# Nanobody substitutions at the interface with a DUF600 protein

The target is a DUF600 domain-containing protein from Pseudomonadota.

Target sequence: MTPEIEALYPEIGQELLNALPSDFRQAWATAELLDDVSGTEVFYQTQQNEYFHIYDGLDDLDDLIFNLREQFKSLKQDVWSTITVWLNEEGRFSIDFGYEDVSDLGTAGARRKDWIKKNIGEHAKINYE

Starting nanobody, numbered sequentially along the chain: QVQLVESGGGLVQAGGTLKLSCAASGSVSDIRAMAWYRQAPGKQRELVASIFFNGRTVYADSVKGRFTISKDNAENTLYLRMNSLKPEDTAVYYCKANDVKGVESTQYWGQGTQVTVSS

Predicted structure:
């Protein structure tokens, strides 16, 4: 890994943290990246075990994720198409990359549903907005 | 790669005050969050408070308003000021650090310091 890529990981973690309420228990940022197009969304769990979704106001986080992928592209190595960033109230942190084909916009809803099932849980009641 | 050494524990009467310290050494520039945990005999280790490198803090409900977590970045030392101590605060207190060097954080633990609050 280059110093440029490694410097982005803590910045991404910081911008995810900046988006969260003070009572969060854990949170996820996820994005699908296709060519020059990206879109980042955030899900978080509160201390009351409620789940919420953040869709707007994530420009800084989105820019960092896009730049991270641009760094991977410049190395001509594994060019991931999906990213999941996880952070909890204790400061534990992880990033997971995926390589699936995200070019079919007609299946985007199914991919999002599958992502929620895998990462949060099939029966989680998520409060959108 | 990161060593954590706690100090400042001891015996205190209920209502008293203690200040715990945790000195960090080694690869400290990669640390992005630090925390205090405690473990009473026969109980699970629980989070007391955490602090992120940007100064944001999280507290367990049982200590809010009584305990204050802080960090001296120049000395790489984490503090826990404990006011209005209760017998239920009796535990071994552990310092923890989380780094961010790659895609998964690494956790580092101190050896703990005993806090005993007599009624």
């Amino acid at each position: 890994m280059t110093p440029e890529i490694e410097a982005l990981y803590p910045e991404i973690g910081q911008e995810l943290l900046n988006a969260l309420p003070s009572d969060f228990r854990q949170a996820w940022a996820t994005a699908e990246l296709l060519d020059d197009v990206s879109g980042t969304e955030v899900f978080y769990q509160t201390q009351q075990n409620e789940y919420f979704h953040i869709y707007d106001g994530l420009d800084d986080l989105d820019d960092l994720i896009f730049n991270l992928r641009e760094q991977f592209k410049s190395l001509k190595q594994d060019v991931w198409s999906t990213i999941t960033v996880w952070l909890n109230e204790e400061g534990r942190f992880s990033i997971d990359f995926g390589y699936e084909d995200v070019s079919d916009l007609g299946t985007a809803g199914a991919r999002r549903k599958d992502w929620i099932k895998k990462n949060i849980g099939e029966h989680a009641k998520i409060n959108y907005e | 790669q990161v060593q954590l050494v706690e100090s400042g524990g001891g015996l205190v009467q209920a209502g008293g005050t203690l200040k715990l310290s945790c000195a960090a050494s080694g690869s400290v520039s990669d640390i992005r969050a630090m925390a205090w945990y405690r473990q009473a005999p026969g109980k699970q280790r629980e989070l007391v408070a955490s602090i992120f490198f940007n100064g944001r803090t999280v507290y367990a409900d049982s200590v809010k308003g009584r305990f204050t977590i802080s960090k001296d970045n120049a000395e790489n030392t984490l503090y826990l000021r404990m006011n209005s101590l209760k017998p239920e605060d009796t535990a071994v207190y552990y310092c923890k650090a989380n780094d961010v060097k790659g895609v998964e954080s690494t956790q580092y633990w101190g050896q703990g310091t005993q806090v005993t609050v007599s009624s």

All structures and binding changes here are computational predictions, not measurements.

## CDR2 and the CDR3 strand

Step 1 makes R56M and S105P in the starting nanobody, the initial template. R56 in CDR2 rests on target L17 and hydrogen-bonds to the backbone of L17, L20 and P21, while S105 in CDR3 pairs its backbone with that of target F93. The variant comes out far behind in the prediction and is dropped. It has no reliable modelled pose. Proline lacks the amide hydrogen used in strand pairing, so S105P is a plausible cause, although R56M may contribute.

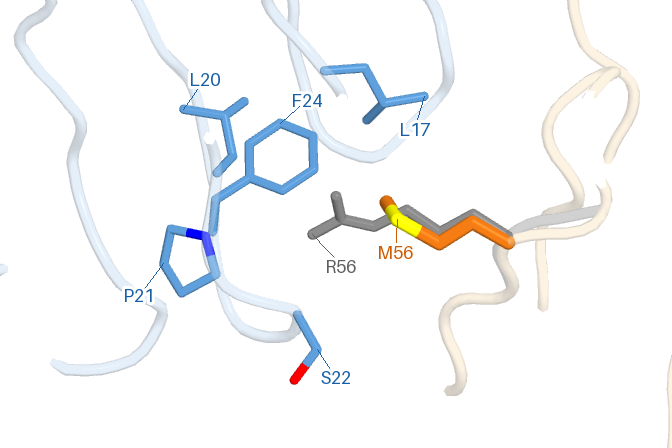
R56M overlaid on the template's pose, with the old side chain gray, the new one orange, and target L17, L20, P21 and F24 blue. The close-ups each come from a single predicted structure, whose polar contacts are dashed; some don't hold up in repeat predictions, and the text doesn't count them.

Step 2 combines F53Y and G102F. Binder F53 only grazes target Q14, and G102 lies lightly against target Y9 and F93. The pair is computed to be strongly unfavorable, so the template stands. No dependable complex emerges to explain this. A phenyl ring may crowd position 102, or CDR3 may need glycine's flexibility there.

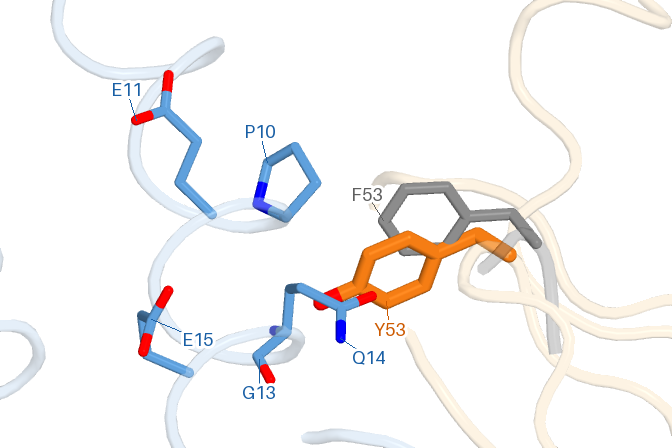
F53Y superimposed on the template's pose, near target P10, G13 and Q14.

Step 3 introduces F52L and E104D. Binder F52 nestles among target L17, F24, E89 and G91, whereas E104 just brushes target F93 and S94. These substitutions are expected to reduce affinity sharply, and neither is kept. The variant cannot be placed with confidence. Leucine may fill the space between those target residues less well than a flat ring, but its effect is not separated from that of E104D.

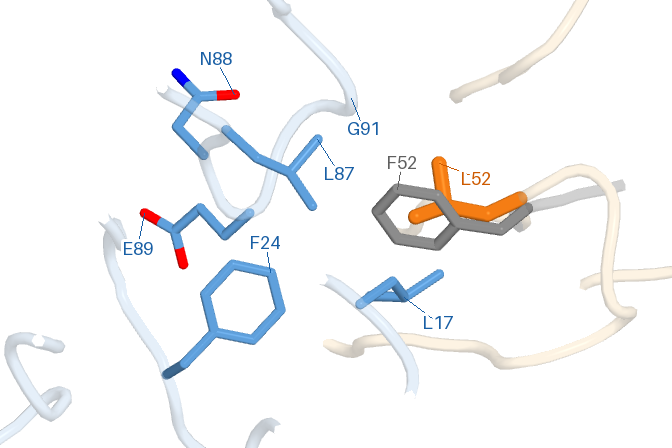
F52L overlaid on the template's pose, among target L17, F24, E89 and G91.

Step 4 tries V58I with E104G. Both old residues make marginal contact, V58 with target S22 and E89, and E104 with target F93 and S94. The variant comes out ahead in the prediction and becomes the template. I58 now sits against target F24 and E89, while G104 remains peripheral. The extra carbon at 58 probably extends the nonpolar contact, though removing a negative charge at 104 could also matter.

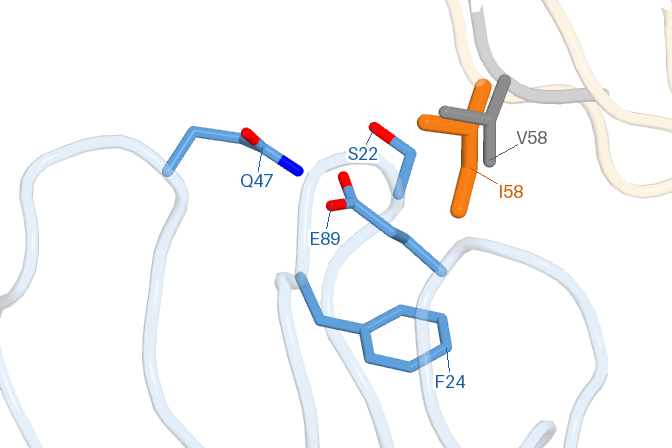
V58I beside target S22, F24, Q47 and E89.

## The helix face and the E89–E90 turn

Step 5 pairs R32I in CDR1 with V103P in CDR3. R32 leans on target P10, and V103 contacts target Y9, I95 and F97 while pairing with the I95 backbone. The combination is predicted to be harmful and is set aside. I32 shifts to target G13, binder F53 gains contact with target Q14, and both F53 and N54 reach target L17. P103 keeps Y9 and the backbone bond but gives up the packing against I95 and F97. The salt bridge from binder K96 to target E90 also disappears, and either loss could contribute.

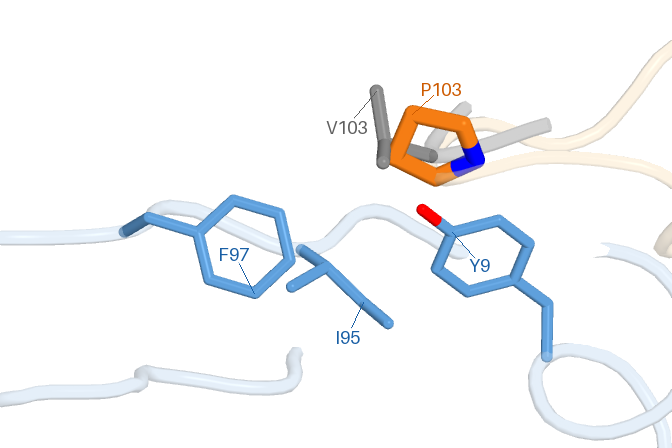
V103P next to target Y9, I95 and F97.

Step 6 makes S50K and K96Y. S50 hydrogen-bonds to the backbone of target E89, and K96 forms the salt bridge with E90. The result is computed to be very unfavorable, leaving the template unchanged. With no trustworthy pose, the cause is uncertain, but the bulkier side chains may leave too little room for the target's turn. Nearby acidic residues do not guarantee that a new lysine will fit.

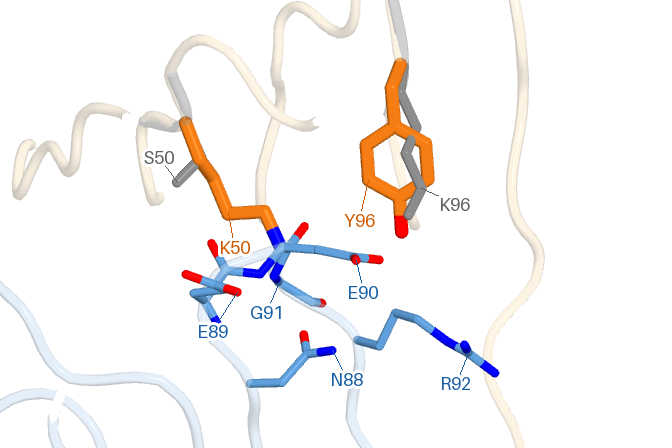
S50K and K96Y superimposed on the template's pose, by target E89, E90 and G91.

Step 7 combines R32I with V100I. R32 touches target P10, and V100 lies against target Y9, P10 and F93. This pair is expected to enhance affinity, and both substitutions enter the template. I100 keeps the same partners, I32 meets target G13 and G91, and binder F53 and N54 gain the contacts seen in step 5.

The K96 salt bridge is lost again, along with binder N98's bond to target E90 and binder L47's contact with E89. Better nonpolar packing along the helix seems to outweigh these losses. The comparison also suggests that the broken salt bridge alone does not explain step 5.

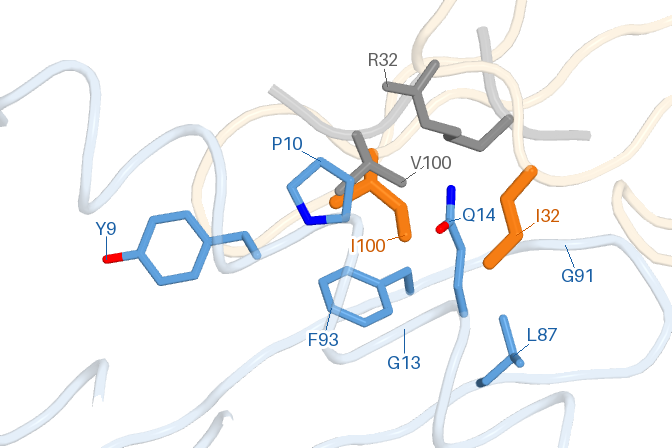
V100I and R32I with target Y9, P10, G13, G91 and F93.

Step 8 is the single substitution D30N, at a CDR1 residue that only skims target P10. It is predicted to be helpful and is carried forward. N30 settles more closely on P10, although binder R56 loses its bond to the target L17 backbone. Asparagine is about the size of aspartate, so the benefit may come from removing a negative charge near an acidic stretch of the target.

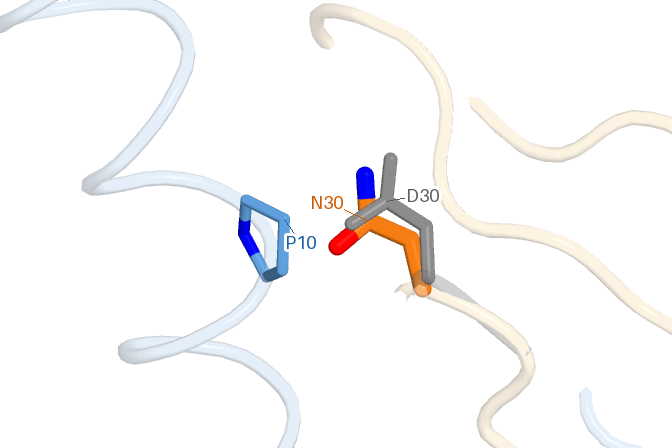
D30N beside target P10.

## Around target Q14, L17 and F24

Step 9 tests F53L and G102T. F53 now rests on target Q14 and L17, while G102 makes glancing contact with target E6, Y9 and F93. The prediction puts the variant far behind, and it is discarded. No credible pose is found. As in step 2, a side chain at 102 may disturb CDR3, but both steps also alter position 53, so neither isolates the glycine.

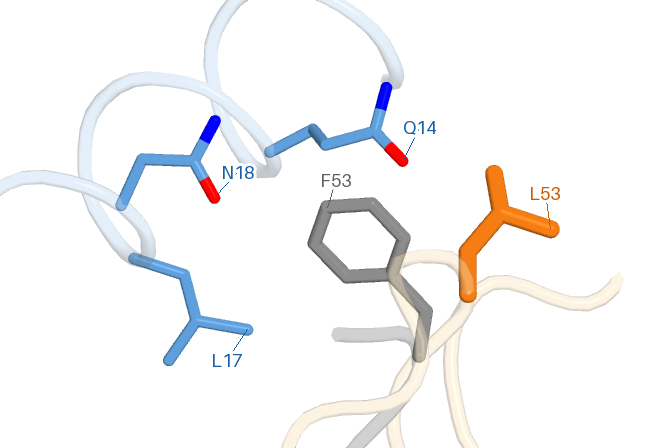
F53L near target Q14, L17 and N18.

Step 10 brings together R56L and V103P. In this template R56 contacts target L20 and F24 and bonds to the L20 backbone, and V103 still touches target Y9, I95 and F97. The pair is predicted to be harmless but brings no clear gain, so the template stays. L56 lies against target S22 and F24, and P103 again retains only Y9 and the I95 backbone bond. Arginine's hydrogen bond appears dispensable, and a gain at 56 could be masking a cost at 103.

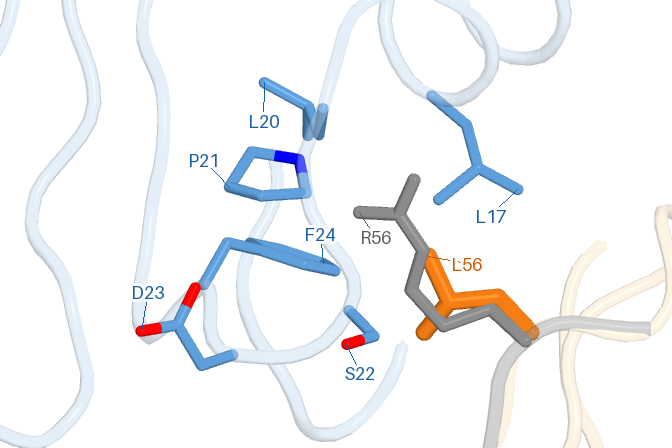
R56L alongside target L20, P21, S22 and F24.

Step 11 makes F53V and R56I. F53 covers target Q14 and L17, and R56 has the same contacts with target L20 and F24. The substitutions are computed to be favorable and give the next template. V53 touches only Q14, while I56 rests on S22 and F24. Position 53 evidently does not require an aromatic ring here. A branched nonpolar residue at 56 may suit F24, which binder I58 also contacts, but the credit cannot be divided.

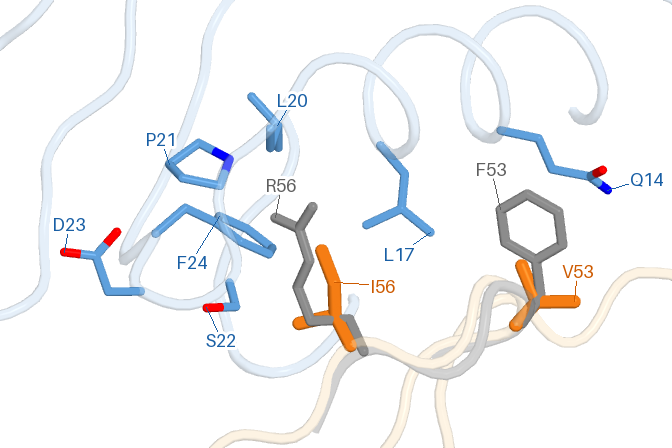
R56I and F53V with target Q14, L17, S22 and F24.

Step 12 tries I32T and F52W. I32 by now contacts target G13, L17, L87 and G91, and F52 occupies the adjoining site formed by L17, F24, E89 and G91. The change is predicted to be severely harmful and is not adopted. The modelled placement is too uncertain to read. Tryptophan may be too large for the site, and threonine brings a hydroxyl to a largely nonpolar patch.

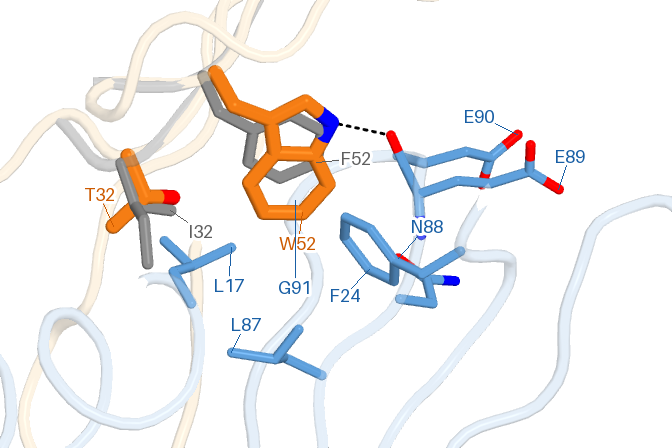
F52W and I32T overlaid on the template's pose, among target L17, F24, L87, E89 and G91.

Step 13 makes I58T alone, replacing a side chain that lies against target F24 and E89. It comes out about level in the prediction, and the template keeps I58. T58 merely brushes target S22, and binder S50, K96 and N98 lose their hydrogen bonds to the backbone of target E89, E90 and G91. These losses do not explain the unchanged outcome, which cautions against crediting step 4 wholly to isoleucine.

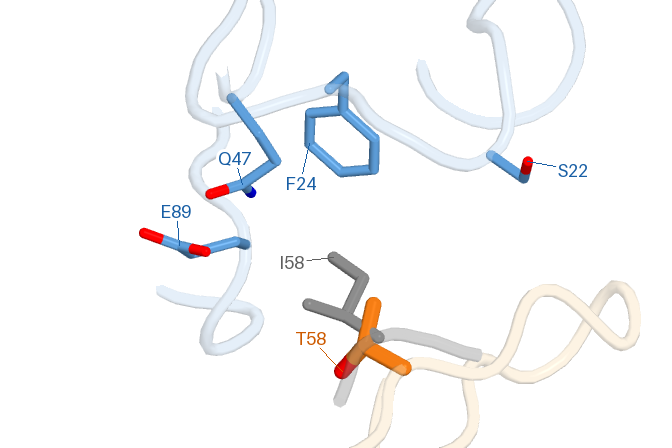
I58T near target S22, F24, Q47 and E89.

## The R92–F97 strand

Step 14 combines V103P with S105D. V103 contacts target Y9, I95 and F97, and S105 sits against target R92 and F93, hydrogen-bonding to the F93 backbone. Together they are expected to enhance affinity, and both join the template. D105 preserves serine's contacts and adds a salt bridge to R92, which loses its hydrogen bond with binder Q107. P103 keeps Y9 and the I95 backbone bond, presumably through its carbonyl. Since neither earlier variant with P103 comes out ahead, the new charge pair is the likelier source of the gain, though it is not tested alone.

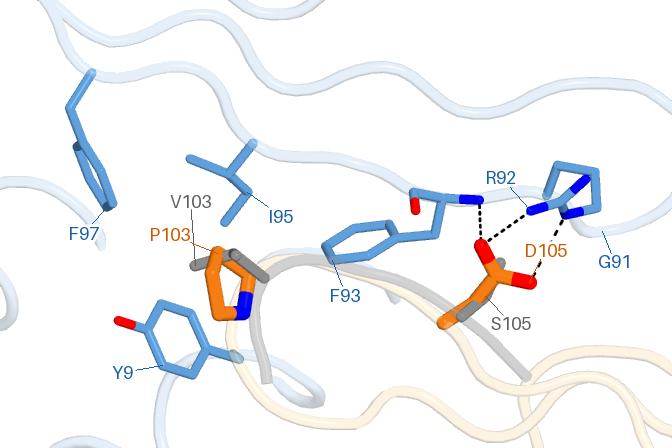
V103P and S105D along target Y9, R92, F93, I95 and F97.

## The CDR1 rim and the CDR2 core

Step 15 introduces N30R and S50T. N30 rests on target P10, and S50 bonds to the backbone of target E89. The pair is computed to be roughly neutral and is not retained. R30 keeps P10 and adds a hydrogen bond to the target E6 backbone. T50 keeps serine's bond while pressing closer to E89, and binder Y37 gains packing with target E90. The added contacts may be offset by the cost of ordering and desolvating a long, charged side chain.

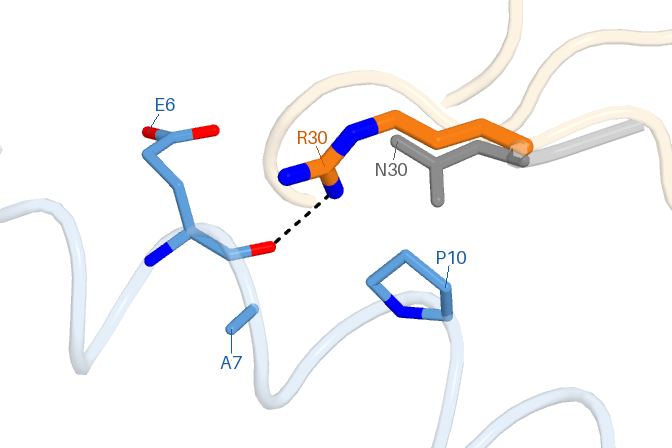
N30R beside target E6, A7 and P10.

Step 16 makes F52Y and I56M. F52 sits among target L17, F24, E89 and G91, and I56 touches target S22 and F24. This variant comes out behind in the prediction, so the template is unchanged. M56 keeps the same partners, while Y52 bonds to the E89 backbone and loses G91. Binder Y37 and S50 lose their bonds to the target's turn and I58 leaves F24, although Q107 regains its bond to target R92. The tyrosine hydroxyl may displace the turn, but a cost from methionine cannot be excluded.

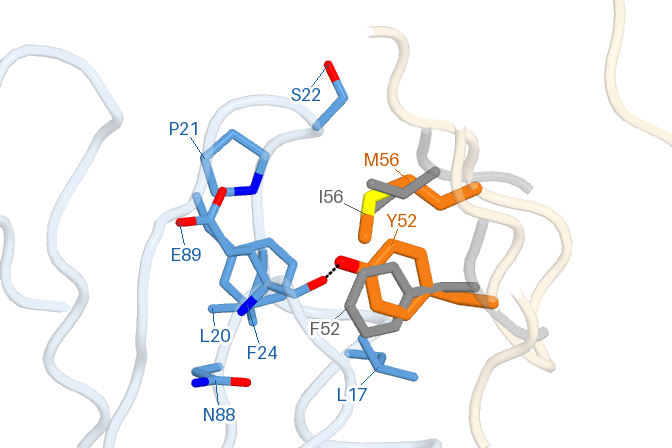
F52Y and I56M with target L17, S22, F24 and E89.

## The whole interface

The best design is the template from step 14, which comes out far ahead of the start in the prediction and has a confidently modelled interface. It carries D30N, R32I, F53V, R56I, V58I, V100I, V103P, E104G and S105D.

Final sequence: QVQLVESGGGLVQAGGTLKLSCAASGSVSNIIAMAWYRQAPGKQRELVASIFVNGITIYADSVKGRFTISKDNAENTLYLRMNSLKPEDTAVYYCKANDIKGPGDTQYWGQGTQVTVSS

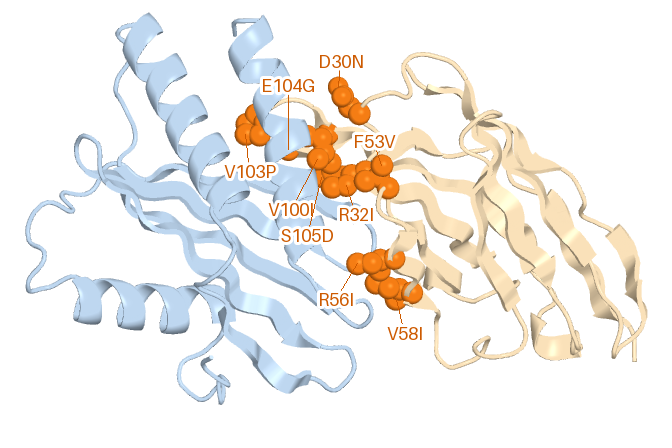
The final complex, with the target pale blue, the binder pale orange and the side chains that differ from the start as orange spheres.

The predictions favor a nonpolar center built on binder F52, set among target L17, F24, E89 and G91. Around it they favor branched aliphatic side chains: I32 and I100 along the target helix, V53 at target Q14, and I56 against target F24. Position 58 accepts isoleucine or threonine, and position 30 does better with asparagine than with aspartate.

The favored polar contacts lie along the target's strand and turn. Binder positions 103 and 105 pair with the backbone of target I95 and F93, and an aspartate at 105 also engages target R92. Binder Y37, S50, K96 and N98 hydrogen-bond to the E89–G91 turn, with a small hydroxyl side chain fitting at 50.

The predictions argue against replacing F52 or G102, putting proline at 105, or adding bulk at 50 and 96, though each warning rests on paired substitutions. Proline is accommodated at 103, where the backbone pairing survives. Overall, they favor a close nonpolar fit and intact strand pairing over extra hydrogen bonds at the rim.